# Tuning a minibinder against Enhancer of rudimentary homolog

This site on Enhancer of rudimentary homolog is built mostly from β-strands, where aliphatic side chains and tyrosines lie among charged and polar groups. A binder has to cover the greasy surface while finding partners for the polar atoms it shields from water.

Target sequence: MSHTILLVQPTKRPEGRTYADYESVNECMEGVCKMYEEHLKRMNPNSPSITYDISQLFDFVDDLADLSCLVYRADTQTYQPYNKDWIKEKIYVLLRRQAQQAGK

Starting binder, a helical design of 80 residues: LREKLEGAKKSFEAARAFFPDPSLLKALLKVARIIIREILKDLSDDDIKEVYREFKRWMFDNYGIVDENSAEELVRFIRQ

This is the structural model for those sequences.
């Protein structure tokens, strides 16, 4: 498990930069998915459920002015930065694994 | 201790790249405390204070940042 700090700039406004921290990379990636799901709830407040495909999630992520994370590396005792493309890849792996578990 | 201090410095620089504007300093320092907590949490209270005081001096010397959070306050944050 690697403590992970998500760094988010939602719009071009620099004062909108914020952060959240997570106990692991996977929890951080779930947090990004939850950001999108909350966005969908705000846009569709009367919808009883949230459904989307991964291309819609990745479009949302691409529309963020900036997204990165800092992942703790115990071997070097440092936080290593990772960019938006790395985050998208980890989300894909997470969601694919979850879909495989559902079909077991 | 010296390895952990260097790790804290390097991690701080990575965070600072995301929060470069002086108006973001409060957010940067909150992230820095989270970073420092994770790196230092297994040390004794006295060692935590020693490293953190040195880290604060480093921030001032390199970036002019004055962090008013005391070493005692940081230990309480780590131990909560």
């Amino acid at each position: 498990m690697s403590h992970t700090i998500l760094l988010v700039q939602p719009t071009k406004r620099p004062e909108g930069r914020t952060y959240a921290d997570y106990e692991s990379v996977n929890e951080c990636m779930e947090g990004v998915c939850k950001m999108y799901e909350e966005h969908l709830k705000r846009m569709n407040p009367n919808s009883p459920s949230i459904t989307y495909d991964i291309s819609q999630l990745f479009d949302f992520v691409d529309d963020l002015a900036d997204l990165s994370c800092l992942v703790y590396r115990a071997d070097t005792q440092t936080y290593q930065p990772y960019n938006k493309d790395w985050i998208k890849e980890k989300i894909y792996v997470l969601l694919r694994r979850q879909a495989q578990q559902a079909g077991k | 201790l010296r390895e952990k201090l260097e790790g804290a410095k390097k991690s701080f620089e990575a965070a600072r790249a995301f929060f470069p504007d002086p108006s973001l300093l409060k957010a940067l320092l909150k992230v820095a405390r989270i970073i420092i907590r994770e790196i230092l949490k297994d040390l004794s209270d006295d060692d935590i204070k020693e490293v953190y005081r040195e880290f604060k001096r480093w921030m001032f010397d390199n970036y002019g940042i004055v962090d008013e959070n005391s070493a005692e306050e940081l230990v309480r944050f780590i131990r909560q």

All structures and binding effects here are computed, and confirming them would take experiments. Each variant is made from and compared with the baseline, the best design so far.

## F18I

F18I, in helix 1, is predicted to weaken binding sharply. The phenylalanine rests against target L7, V8, R17 and D66, whereas the variant cannot be placed reliably. Isoleucine is also hydrophobic, so the ring's shape and reach probably matter.

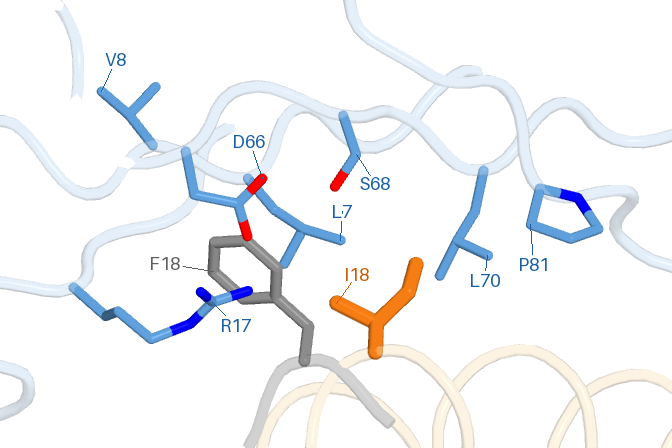
F18I beside target L7, V8, R17 and D66, with the old side chain gray, the new one orange and target residues blue. These views use one predicted model apiece and draw its polar contacts as dashes; some don't hold up in repeat predictions, and the text doesn't count them.

## K10E, A14S, F19K and R37K

Predicted binding falls steeply with these four mutations. In the baseline, binder K10 touches target T78, A14 meets target P81, F19 covers target L7, R17 and Y19, and R37 forms a salt bridge with target D21. No dependable complex emerges afterward. Replacing a ring with a positive charge near target R17 is one possible cause.

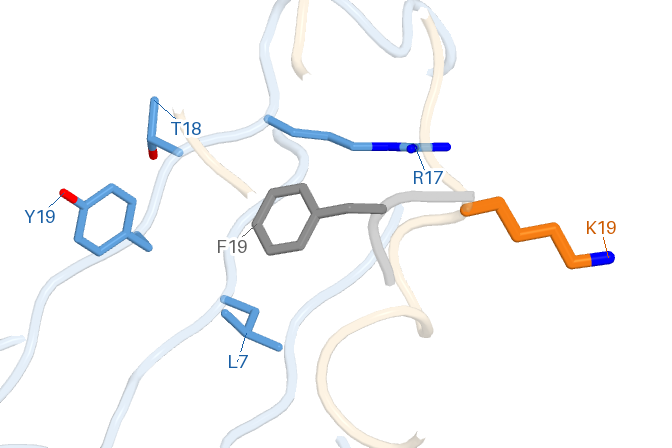
F19K with target L7, R17, T18 and Y19.

## A15R

A15R greatly weakens modelled binding. This helix 1 alanine only grazes target L70, and the arginine variant has no convincing docked position. A lightly contacting residue may still occupy a space too tight for a long, charged replacement.

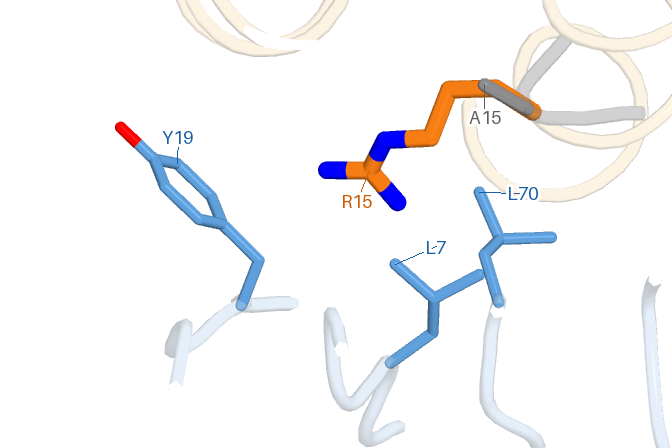
A15R near target L7, Y19 and L70.

## F19K, I34V and E38D

Together, these mutations are predicted to weaken binding severely. Besides removing the binder's loop ring at 19, they shorten two helix 2 residues: I34, which lies on target I5, Y19 and D21, and E38, which reaches target H3, Y72 and Y79. The new arrangement is uncertain, and any of the three could be responsible.

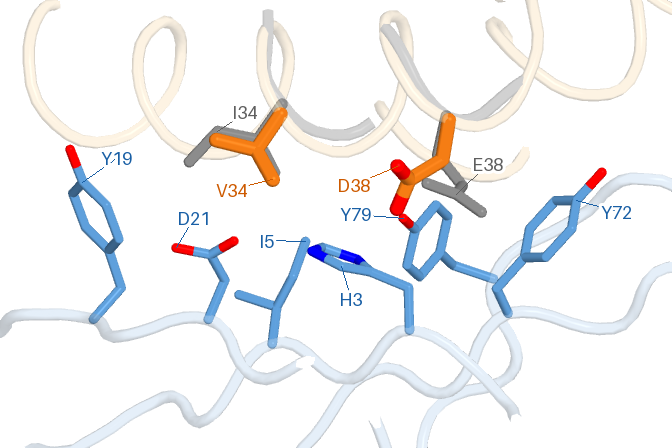
I34V and E38D laid onto the baseline's pose, near target H3, I5, Y19, D21, Y72 and Y79.

## S11G

Computed binding weakens with S11G. The helix 1 serine sits against target Y79 and hydrogen-bonds to its backbone. In the variant, binder G11 and G7 instead make backbone hydrogen bonds to target T78, while binder K4, A14 and I34 lose their packing against target Q77, P81 and I5, respectively. The serine may help hold the helix in register.

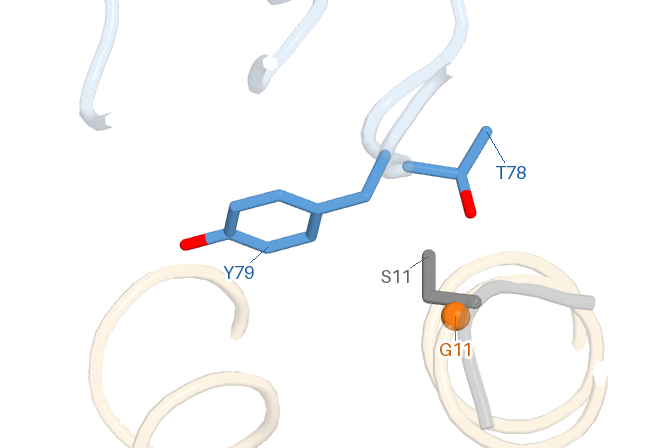
S11G beside target T78 and Y79.

## I34Y

I34Y leaves predicted binding essentially unchanged and is not kept. The tyrosine retains contact with target Y19 and D21 but trades target I5 for H3. There appears to be room for a ring here, with no evident benefit.

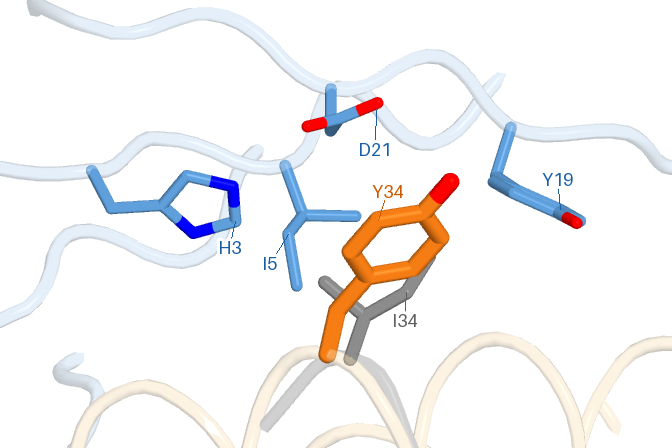
I34Y among target H3, I5, Y19 and D21.

## A14F, F19I and L24V

This trio is expected to weaken binding. It enlarges the alanine next to target P81, removes the ring over target L7, R17 and Y19, and shortens a helix 2 leucine touching target R17. Without a trustworthy model of the complex, crowding cannot be told apart from lost packing.

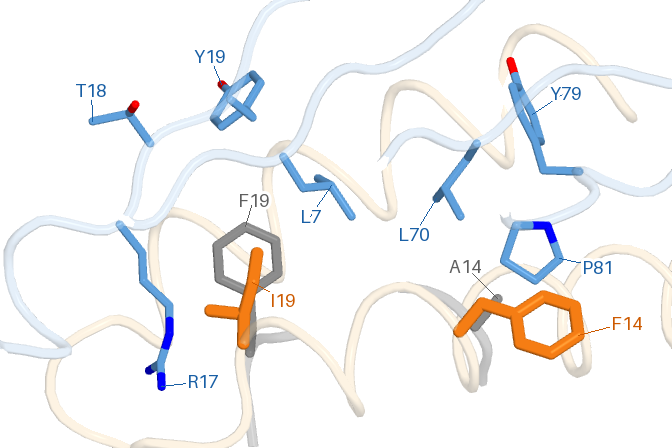
A14F and F19I with target L7, R17, Y19 and P81.

## E3D, F18L, P20V and I35L

Modelled binding is weaker for this combination. Binder L18 keeps target L7 and makes a backbone hydrogen bond to target R17, but its other packing moves from target V8, R17 and D66 to S68, L70 and P81. Binder positions 3 and 20 lose their faint contacts.

Although binder L24 gains target P14, binder L35, I34 and E38 lose target I5, D21 and Y72, respectively. The cost may be spread across both helices.

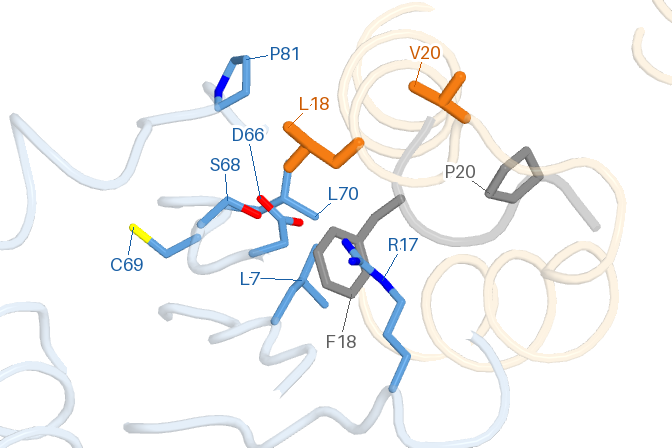
F18L and P20V near target L7, R17, S68, L70 and P81.

## E3L, S11M, F18V and K30M

A large loss of predicted binding follows these mutations. They remove the hydroxyl that bonds to target Y79 and the ring beside target L7. They also replace binder K30, which leans on target Y19, and the peripheral E3. The new contacts are unresolved, though the result fits the earlier single mutations at binder positions 11 and 18.

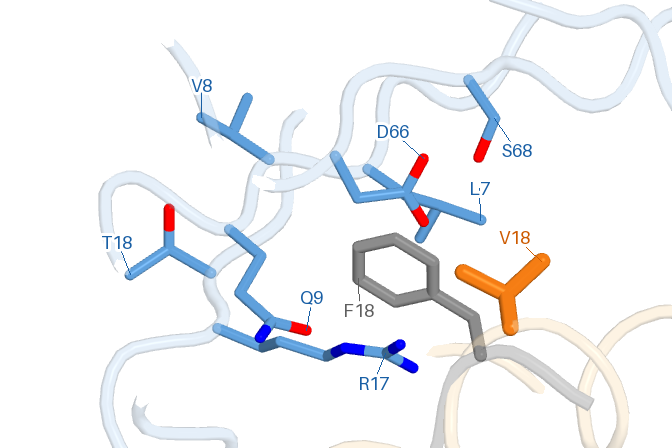
F18V with target L7, V8, R17 and D66.

## A27N

A27N, in helix 2, is predicted to strengthen binding greatly, and this variant replaces the starting design as the baseline. Where alanine merely brushes target Y19, asparagine settles against it and hydrogen-bonds to the backbone of target R17. Binder F19 also gains contact with target T18, and binder L24 with target E15.

A short amide can satisfy a backbone polar group while giving up little flexibility, which plausibly explains the gain.

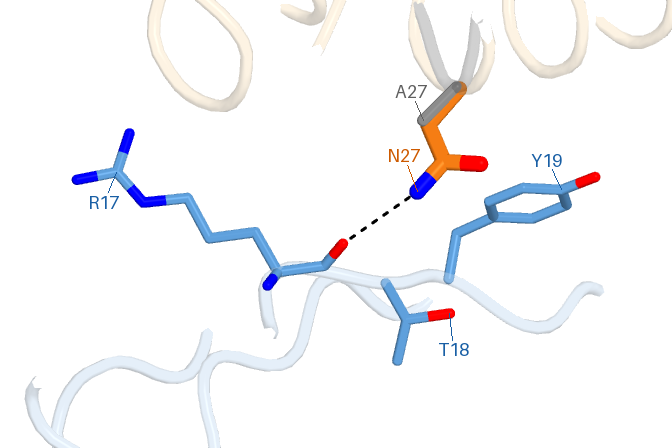
A27N beside target R17, T18 and Y19.

## R16Y, L24H, D61E and A71P

These mutations strengthen computed binding, and all four join N27 in the baseline. Only position 24 contacts the target steadily: leucine lies against target E15 and R17, while histidine keeps R17 and hydrogen-bonds to the backbone of target P14. Elsewhere, binder I39 gains target Q77, while binder A14 and F18 lose target P81 and Q9, respectively.

The new hydrogen bond is an appealing explanation, but no variant separates L24H from its companions.

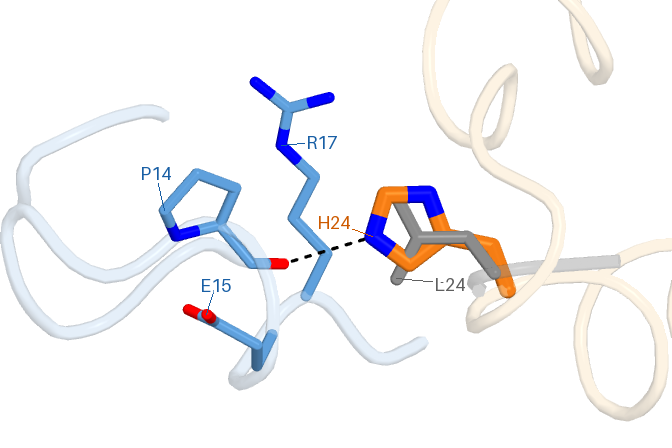
L24H with target P14, E15 and R17.

## N27Q

Binding is predicted to weaken with N27Q, so asparagine stays. Glutamine preserves the hydrogen bond to the target R17 backbone and adds one to target T18, yet no longer rests on target Y19. The lost packing and a more flexible side chain may outweigh the extra bond.

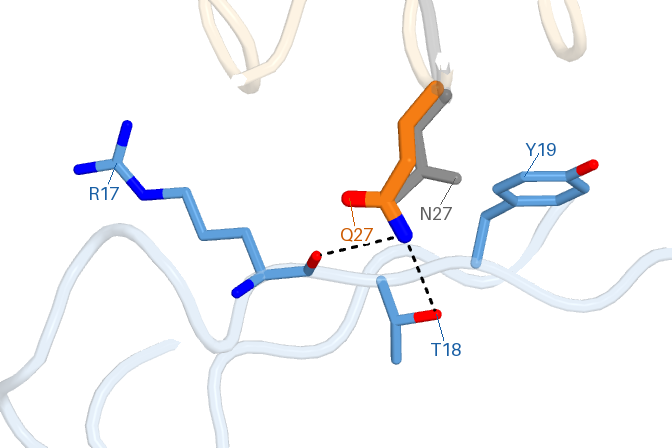
N27Q beside target R17, T18 and Y19.

## K10L, F18D and E38P

This set drastically weakens modelled binding and leaves no reliable complex. It replaces the lysine touching target T78, puts a carboxylate where binder F18 meets target L7, V8 and the acidic D66, and swaps the glutamate against target Y72 and Y79 for proline. Charge repulsion and distortion of helix 2 are both plausible contributors.

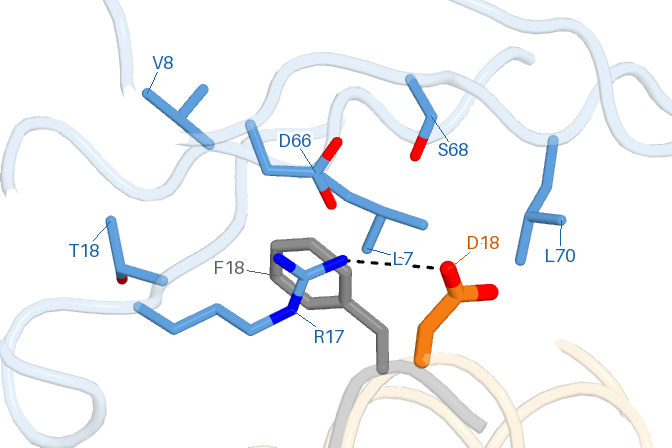
F18D among target L7, V8, R17 and D66.

## I36A, Y52W and D67E

Predicted binding strengthens with these three mutations, which enter the baseline together. They lie in helix 2, helix 3 and a loop, respectively, and none makes lasting contact with the target before or after. The contacts do not explain this gain.

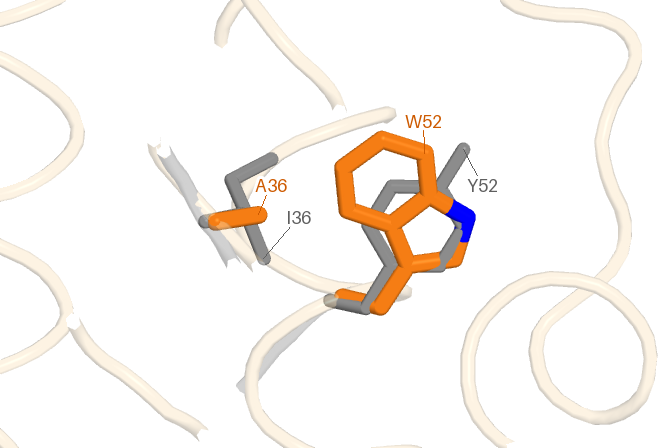
I36A and Y52W, with no target residue close enough to draw.

## G7K, F18E and I34V

The expected effect of this combination is much weaker binding. Lysine adds bulk where binder G7 skims target Q77 and T78, glutamate replaces the ring near target L7 and D66, and valine shortens the side chain over target I5 and Y19. The variant's placement is unclear, so each remains a suspect.

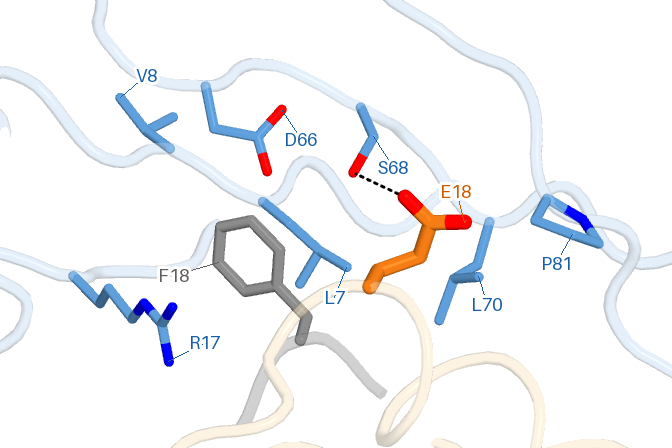
F18E with target L7, V8, R17 and D66.

## E3A, S11E, I34D and E38D

These mutations are predicted to weaken binding substantially, and the baseline stands. Binder E3 hardly reaches target Q77, but S11 bonds to target Y79, I34 covers target I5, Y19 and D21, and E38 meets target H3, Y72 and Y79. No credible docking results. Losing the serine's bond and placing an aspartate near target D21 could both hurt.

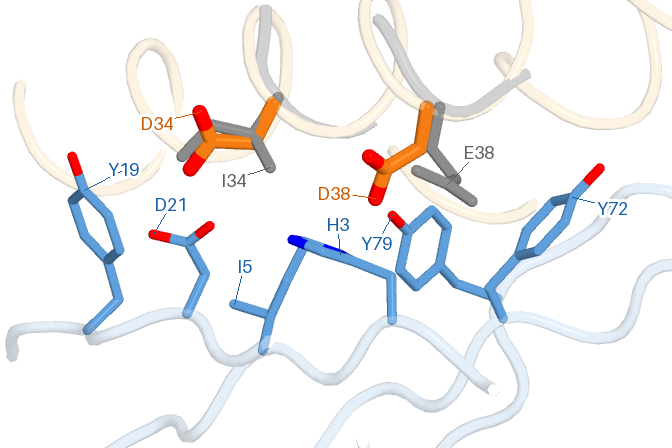
I34D and E38D laid onto the baseline's pose, near target I5, Y19, D21, Y72 and Y79.

## The resulting design

The best design carries R16Y, L24H, A27N, I36A, Y52W, D61E, D67E and A71P, and is predicted to bind far more strongly than the start.

Final sequence: LREKLEGAKKSFEAAYAFFPDPSHLKNLLKVARIIAREILKDLSDDDIKEVWREFKRWMFENYGIVEENSPEELVRFIRQ

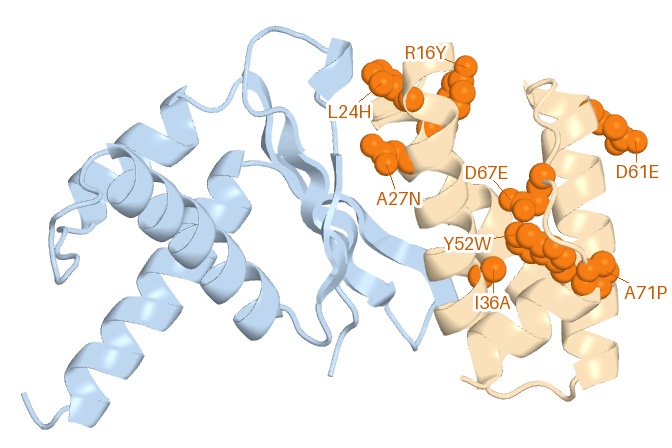
The final complex, with the target pale blue, the binder pale orange and side chains that differ from the start as orange spheres.

## What this target wants from a binder

The predictions favor a hydrophobic contact surface supported by hydrogen bonds to the target's backbone. Single mutations give the firmest guidance: phenylalanine at binder position 18 against target L7, V8, R17 and D66; serine at 11 bonding to target Y79; a small residue at 15; and asparagine at 27 bonding to target R17 while touching Y19. Phenylalanine at 19 and histidine at 24 also appear favored, though only combined mutations test them.

Along helix 2, the best model keeps hydrophobic V31, I34, I35 and I39 over target I5, Y19, Y72 and Y79, and position 34 also tolerates tyrosine. Binder R37 pairs with target D21, and binder E38 reaches target H3, Y72 and Y79.

The predictions disfavor isoleucine at binder position 18, glycine at 11, arginine at 15 and glutamine at 27. Combined mutations also suggest avoiding other aliphatic or acidic residues at 18, loss of the ring at 19, and shorter side chains at 34 and 38.